Swapping side chains on a nanobody against a Nannocystis protein

The target is a putative polyhydroxyalkanoic acid system protein from Nannocystis.

Target sequence: MAQIDIRRANPLGKAAARERTEALARRLEAKFDIRWQWRGDDLAFNAPQGPARGTTGTISVDDAHVRVQVTLPLLLRAFRGRVEDRVNDELNKLLA

Starting nanobody, numbered sequentially along the chain: QVQLQESGGGLVQSGGSLRLSCAASRNILSINFIGWYRQAPGNQRELVASITSLGGTEYVDSVKGRFTISRDIAENTVYLQMNSLNPEDTAVYYCKGLVLDRRNWDVYWGKGTQVTVSS

Predicted structure:
Amino acid sequence: MAQIDIRRANPLGKAAARERTEALARRLEAKFDIRWQWRGDDLAFNAPQGPARGTTGTISVDDAHVRVQVTLPLLLRAFRGRVEDRVNDELNKLLA
Amino acid sequence: QVQLQESGGGLVQSGGSLRLSCAASRNILSINFIGWYRQAPGNQRELVASITSLGGTEYVDSVKGRFTISRDIAENTVYLQMNSLNPEDTAVYYCKGLVLDRRNWDVYWGKGTQVTVSS
Repeated sequence: MAQIDIRRANPLGKAAARERTEALARRLEAKFDIRWQWRGDDLAFNAPQGPARGTTGTISVDDAHVRVQVTLPLLLRAFRGRVEDRVNDELNKLLA
Repeated sequence: QVQLQESGGGLVQSGGSLRLSCAASRNILSINFIGWYRQAPGNQRELVASITSLGGTEYVDSVKGRFTISRDIAENTVYLQMNSLNPEDTAVYYCKGLVLDRRNWDVYWGKGTQVTVSS
């Protein structure tokens, strides 16, 4: 069960939102050593090493919504509120 | 807000050793993650070893048993002892710090130090 599960209306449409989602994934890869791949319209991500080690999640994109789900490992659960705030900030940027 | 400065790189023969230092401008216990990364020409920068503020360490498989990360809290310095070096270890080595402060997750990089291992 994801500890963070945020869904936002998608005013951009699927194609534009997918492009911006991939740009976000590349920034997270650079910052937190995140690995990611598309599985259909879901961008799956995980961190096998580095500062976010043990984190997994999905960014799901369709014409109506963008949904971010994050599962934090035990060691990072204390940061859930900070991660949730950051996810909201990134979604604001993505959908602007 | 955080400066990281690497030193200790140089030219060494295969089988040799080097110790890299990453000096931080603030108390390293306040930096949640400090990691050594390396980048060889034509490659992406990759993690080598890391230490958290709580003392937990991580090594990639290619350096386990040869490299040791450690710290001196009084000197605000993180070390990477590199033993049994081979030419494939040749790269620029970077120190990275991650600070989890309030709602900001700030990443700091040093400028890097060159390690060259001759055959």

Every structure and outcome here is a computed prediction, untested by experiment.

1. The first candidate has aspartate in place of the binder's Glu58, a CDR2 residue that hydrogen-bonds to the target's Gly50 backbone and lies against Arg53. The predicted outcome is a loss of affinity relative to the starting design, which remains our reference. No reliable binding pose emerges. Aspartate keeps the charge but is one carbon shorter, so reach may matter here.

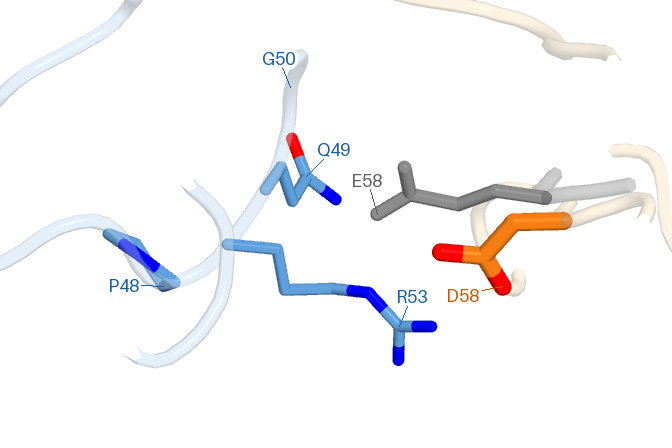
Aspartate in place of Glu58 near target Gln49, Gly50 and Arg53, with the old side chain gray, the new one orange and target residues blue. These views use one predicted model apiece and draw its polar contacts as dashes; only those that persist from model to model count as bonds in the text.

2. Next come leucine in place of Glu58 and glutamate in place of Arg103, whose side chain forms a salt bridge from CDR3 to the target's Asp85. This binder should bind far less avidly than the reference. Its placement is uncertain. Leucine's side chain cannot hydrogen-bond, and glutamate could repel Asp85, so either swap might be responsible.

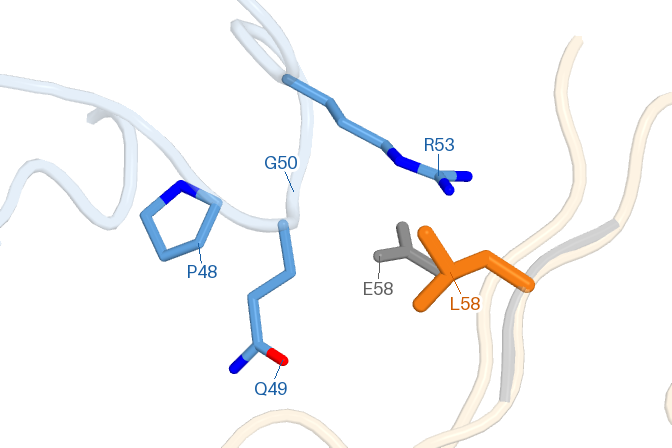
Leucine in place of Glu58, laid onto the earlier design's pose near target Gly50 and Arg53.

3. This candidate has isoleucine in place of CDR1's Asn32, which has no steady contact, and phenylalanine in place of CDR3's Leu98, which rests on the target's Phe32 and Pro51. The pair is predicted to strengthen the interaction and becomes the reference. Ile32 reaches target Phe79, Phe98 keeps leucine's partners, and the binder's Thr52 and Leu54 settle against Leu75. Extra hydrophobic burial probably outweighs losses that include the salt bridge from binder Lys96 to target Asp33.

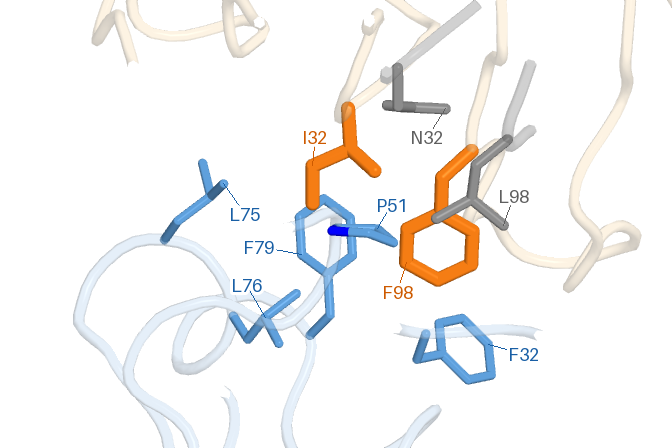
Isoleucine in place of Asn32 and phenylalanine in place of Leu98, with target Phe32, Pro51 and Phe79.

4. In CDR3, we get glycine in place of Asp101 and serine in place of Asn104. The backbone of Asp101 hydrogen-bonds to the target's Arg82, which Asn104 only grazes. The binder is expected to bind less tightly. Both new residues make only glancing contact, and the salt bridge from binder Asp106 to target Lys31 disappears. The smaller residues may leave the loop too flexible.

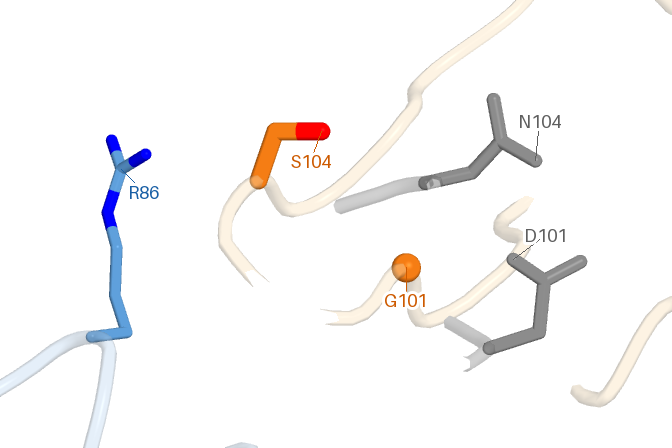
Glycine in place of Asp101 and serine in place of Asn104, with target Arg86.

5. Here the only swap is serine in place of Thr52, which sits in CDR2 against the target's Leu75. The prediction is a large loss of affinity. Serine still touches Leu75, though binder Trp105 loses its backbone hydrogen bond to Arg86. Threonine's extra methyl group may improve the fit or steady the loop, but the contacts hardly explain so large a drop.

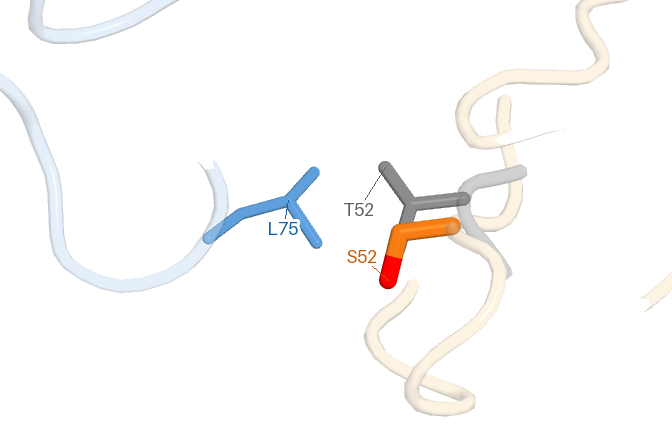
Serine in place of Thr52, beside target Leu75.

6. This candidate combines methionine in place of Phe33, which lies on the target's Gly50 and Pro51, with leucine in place of Asp106, the salt-bridge partner of target Lys31. It should bind much less avidly than the reference. No dependable pose is found. A flat ring and a charge pair go at once, and their costs cannot be separated.

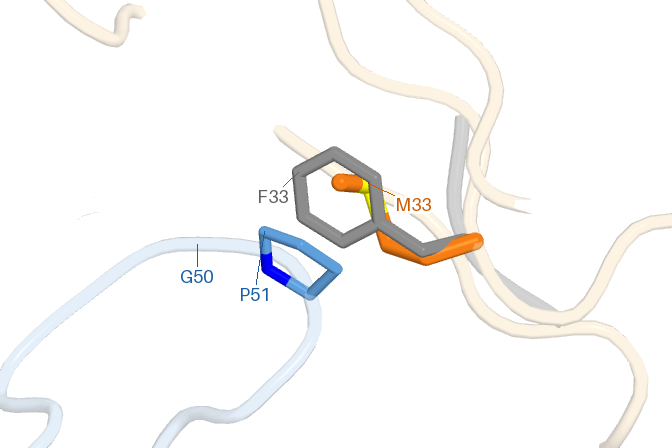
Methionine in place of Phe33, near target Gly50 and Pro51.

7. Now consider phenylalanine in place of Leu100, a CDR3 residue nestled against the target's Phe79 and Arg82. The thing to know is that it weakens the modelled interaction. The ring adds contact with Val83, and its backbone hydrogen-bonds to Arg82, but the binder loses the Trp105 bond to Arg86 and the Asp106 bridge to Lys31. Extra bulk against this helix probably displaces the rest of the loop.

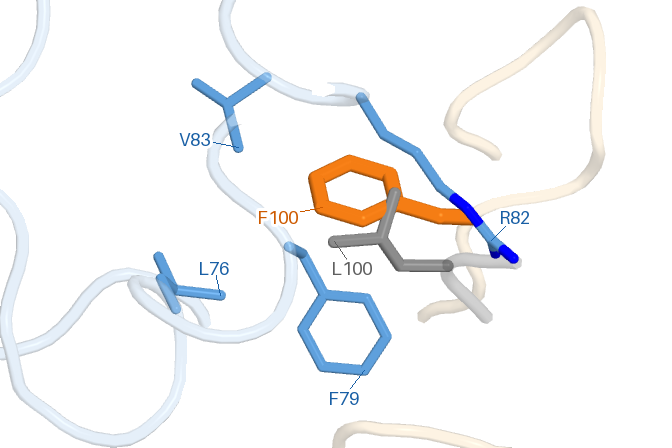
Phenylalanine in place of Leu100, among target Leu76, Phe79, Arg82 and Val83.

8. Two swaps put leucine in place of Phe33 and of Phe98. Both rings touch the target's Pro51, with Phe33 also on Gly50 and Phe98 on target Phe32. The binder is expected to bind less tightly. Leu98 keeps its partners, but Leu33 merely brushes the target, and the pose shifts, breaking the hydrogen bond from framework Tyr37 to target Asp33. Flat rings may seat the binder better around the proline.

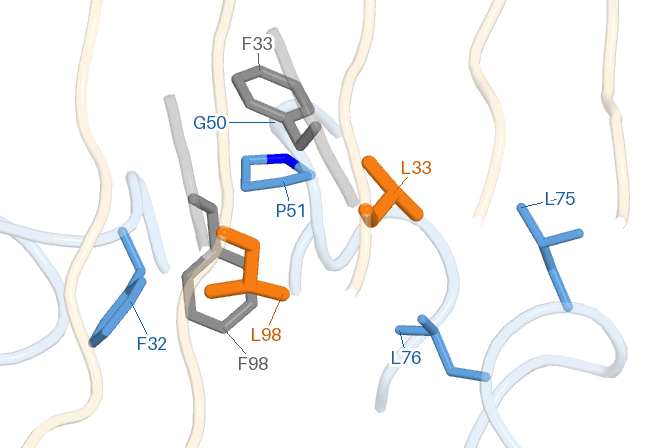
Leucine in place of both Phe33 and Phe98, with target Phe32, Gly50, Pro51 and Leu75.

9. This candidate has glutamate in place of Asp101, whose backbone bonds to the target's Arg82. The predicted outcome is a loss of affinity. That bond goes, along with the Asp106 bridge to Lys31, although binder Glu58 and Arg102 gain salt bridges to Arg53 and Asp85. Since the charge is unchanged, aspartate's short side chain may be helping to shape the loop.

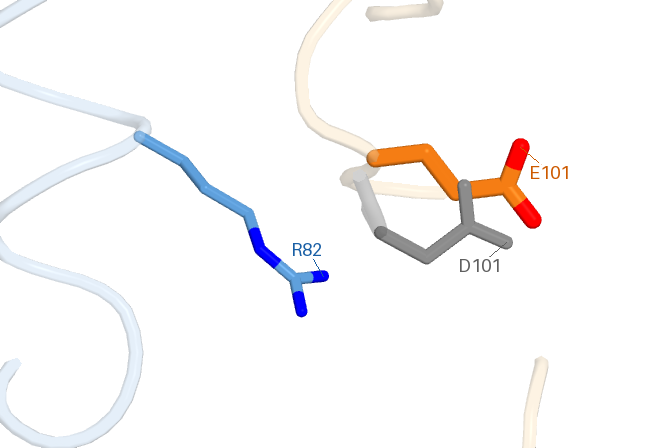
Glutamate in place of Asp101, near target Arg82.

10. Next are tryptophan in place of Phe33, over the target's Gly50 and Pro51, and isoleucine in place of Leu100, against Phe79 and Arg82. This binder should bind more avidly than the reference, and takes over that role. Both positions keep their partners, and Trp33 adds a hydrogen bond to the Gly50 backbone. Binder Glu58 trades its own bond there for a salt bridge with Arg53. Tryptophan's ring NH offers a plausible explanation, though isoleucine may contribute too.

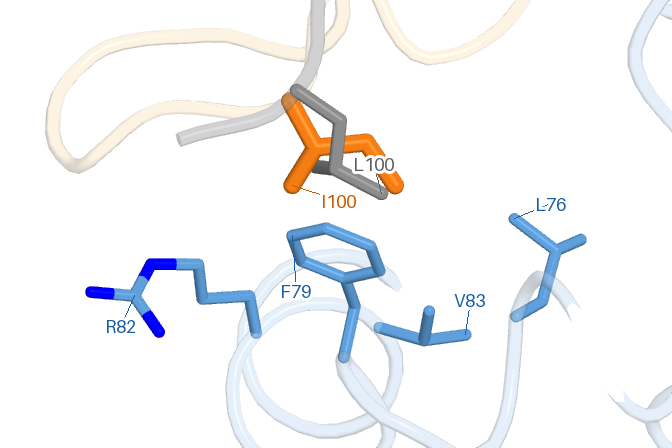
Isoleucine in place of Leu100, among target Leu76, Phe79, Arg82 and Val83.

11. The swap here is phenylalanine in place of Trp105, which leans from CDR3 onto the target's Val83 and Arg86. It is predicted to strengthen the interaction greatly, making this the new reference. Phe105 touches Arg82 as well as both earlier partners, its backbone hydrogen-bonds to Arg86, and the backbone of binder Asn104 bonds to Arg82. The smaller ring probably fits between the arginines and lets the loop lie closer to the helix.

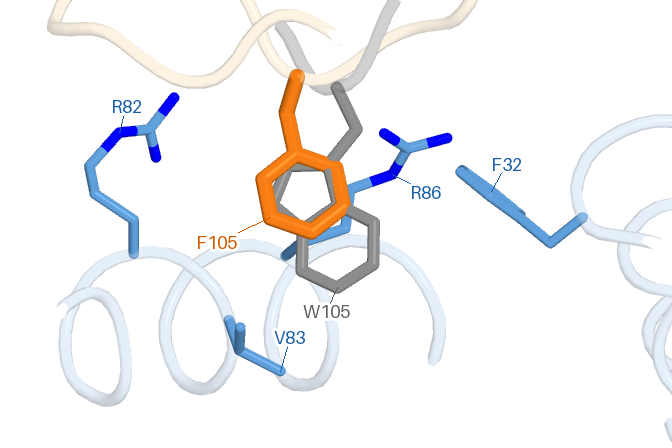
Phenylalanine in place of Trp105, with target Phe32, Arg82, Val83 and Arg86.

12. This candidate has aspartate in place of Thr52, which touches the target's Leu75, and serine in place of Asp101, whose backbone bonds to Arg82. It is expected to bind far less tightly. Asp52 stays against Leu75, a poor neighbour for a charge, while Ser101 scarcely reaches Arg82. CDR3 loses backbone bonds to Arg82 and Arg86 and its bridge to Lys31. Both swaps could be costly.

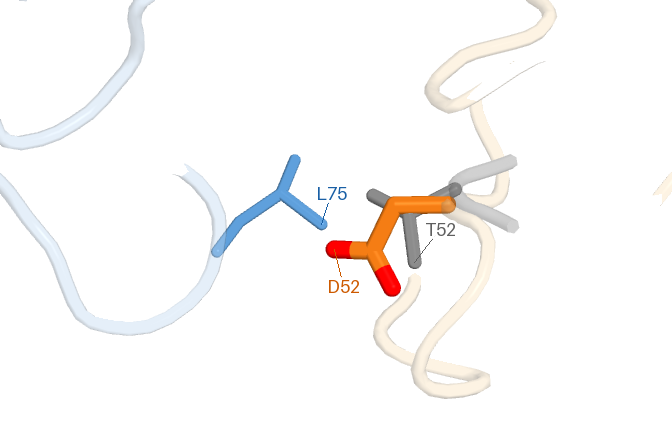
Aspartate in place of Thr52, beside target Leu75.

13. At the end of CDR3 come glutamate in place of Asp106, which pairs with the target's Lys31, and isoleucine in place of Val107, which touches Lys31 and Phe32. The prediction is a large loss of affinity. Ile107 keeps those contacts, but Glu106 finds no stable partner, and backbone bonds to Arg82 and Arg86 vanish. Each side chain grows by a carbon, perhaps enough to push the loop out of position.

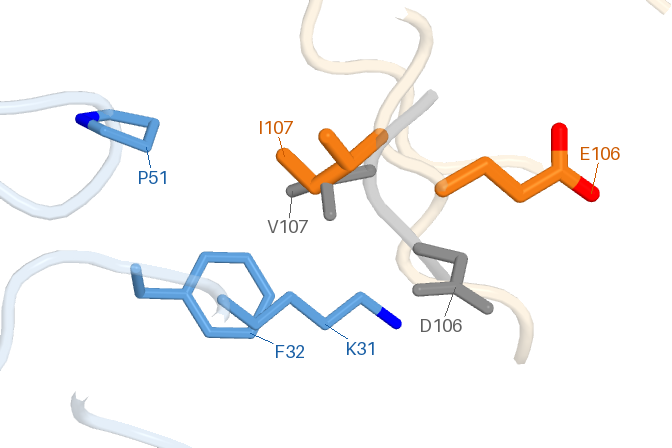
Glutamate in place of Asp106 and isoleucine in place of Val107, with target Lys31, Phe32 and Pro51.

14. Now we have leucine in place of Phe98, which covers the target's Phe32 and Pro51, and glutamine in place of Phe105, which meets Arg82, Val83 and Arg86. This binder should bind far less avidly than the reference. Leu98 holds only Pro51. Gln105 still touches Arg82 and keeps the backbone bond to Arg86, but loses Val83. Less hydrophobic surface appears to be buried at both sites.

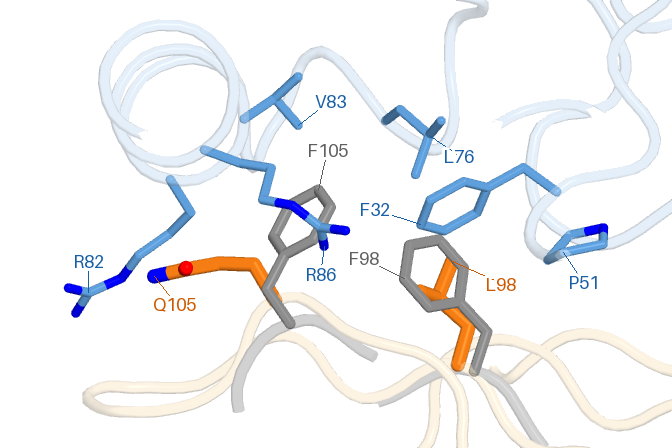
Leucine in place of Phe98 and glutamine in place of Phe105, with target Phe32, Pro51, Arg82, Val83 and Arg86.

15. This candidate isolates leucine in place of Phe98, the ring on the target's Phe32 and Pro51. The swap greatly weakens the predicted interaction. Contact with Phe32 is lost again, as are CDR3's backbone bonds to Arg82 and Arg86, and a new salt bridge from binder Arg103 to Asp89 does not compensate. The ring probably anchors the whole loop, which suggests it also helped in candidate 3.

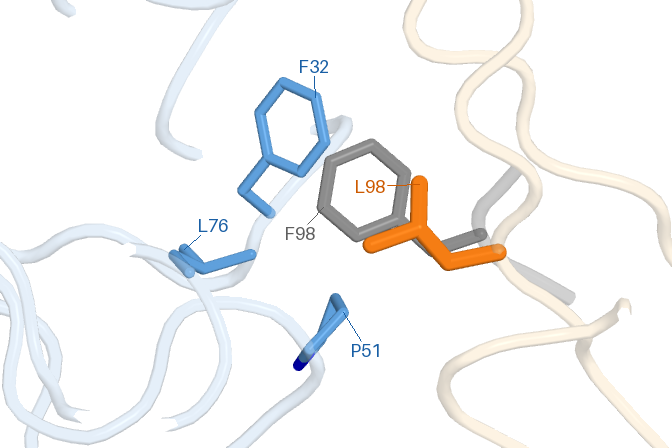
Leucine in place of Phe98, with target Phe32, Pro51 and Leu76.

16. The swaps are aspartate in place of Phe98, by the target's Phe32 and Pro51, and leucine in place of Phe105, by Arg82, Val83 and Arg86. The binder is expected to bind much less tightly. It has no trustworthy pose. Burying a charge against Phe32 would be expensive, so this says little about leucine at 105 alone.

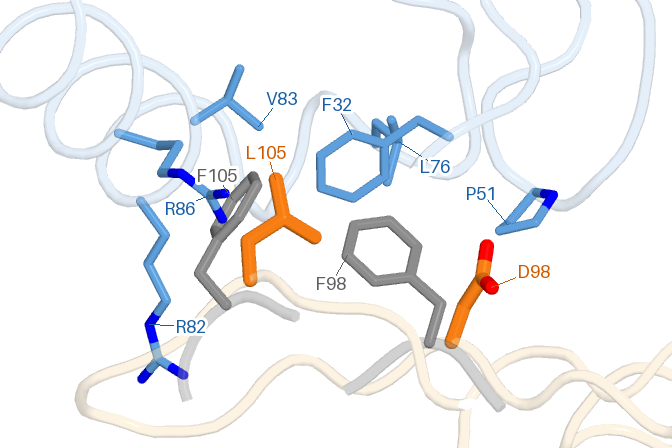
Aspartate in place of Phe98 and leucine in place of Phe105, with target Phe32, Pro51, Val83 and Arg86.

17. This candidate has glutamate in place of Trp33, which covers the target's Gly50 and Pro51, and tyrosine in place of Val107, which touches Lys31 and Phe32. The predicted outcome is a large loss of affinity. Glu33 retains only Pro51, and Tyr107 exchanges Lys31 for Pro51. The pose shifts, bringing binder Arg26 near the like-charged Arg82. Removing one ring and adding another may unseat the binder.

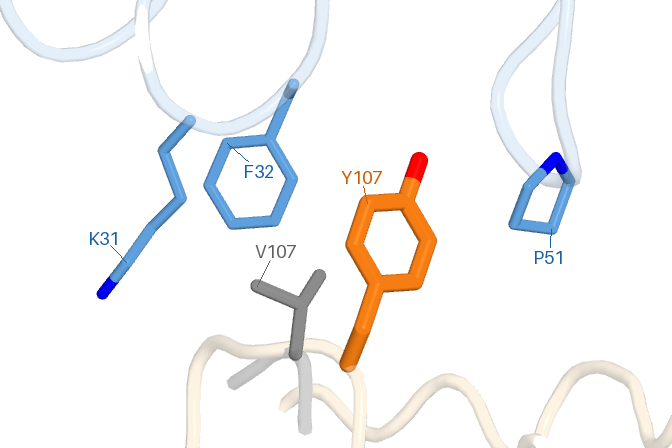
Tyrosine in place of Val107, with target Lys31, Phe32 and Pro51.

18. Here we have glutamine in place of Ser53 and threonine in place of Arg102, which only skim the target's Leu75 and Arg82, respectively. This binder should bind about as avidly as the reference, which stays unchanged. Gln53 brushes Phe79, Thr102 brushes Arg82, and binder Ile32 gains contact with Leu75. Both swapped positions seem too peripheral to matter much.

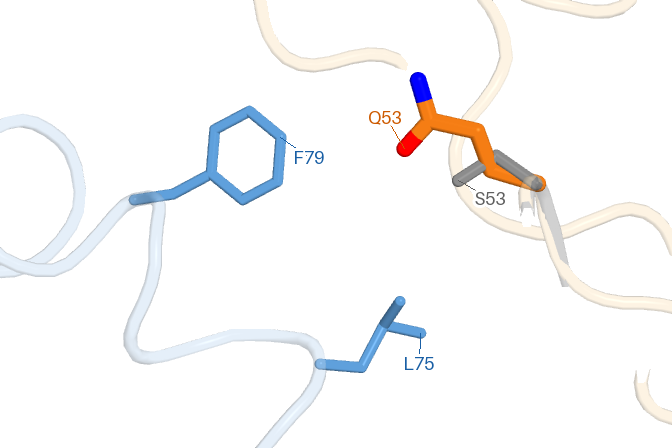
Glutamine in place of Ser53, near target Leu75 and Phe79.

The best design overall is candidate 11, carrying Ile32, Trp33, Phe98, Ile100 and Phe105. It has a confidently modelled interface and is predicted to bind far more tightly than the start.

Final sequence: QVQLQESGGGLVQSGGSLRLSCAASRNILSIIWIGWYRQAPGNQRELVASITSLGGTEYVDSVKGRFTISRDIAENTVYLQMNSLNPEDTAVYYCKGFVIDRRNFDVYWGKGTQVTVSS

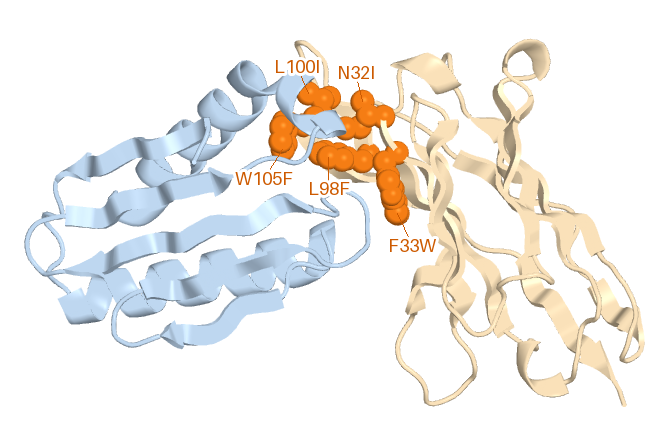
The final complex, with the target pale blue, the binder pale orange and side chains that differ from the start as orange spheres.

The predictions favor a binder that covers the target's hydrophobic patches with well-sized side chains. The clearest cases are phenylalanine at 98, on target Phe32 and Pro51, and phenylalanine rather than tryptophan at 105, among Arg82, Val83 and Arg86. They also favor tryptophan at 33 over the Gly50 loop and isoleucines at 32 and 100 against Phe79, though each arrived with another swap. Thr52 and Leu54 cover target Leu75, while Val107 rests on Lys31 and Phe32.

Around that core, the favored polar contacts are binder Glu58 with Arg53, Asp106 with Lys31, Tyr37 with Asp33, and CDR3 backbone bonds to Arg82 and Arg86. The predictions argue against a ring at 100, leucine at 98, serine at 52, and probably charges on the hydrophobic patches. Even exchanging aspartate and glutamate is disfavored at 58 and 101, where length seems to count as well as charge.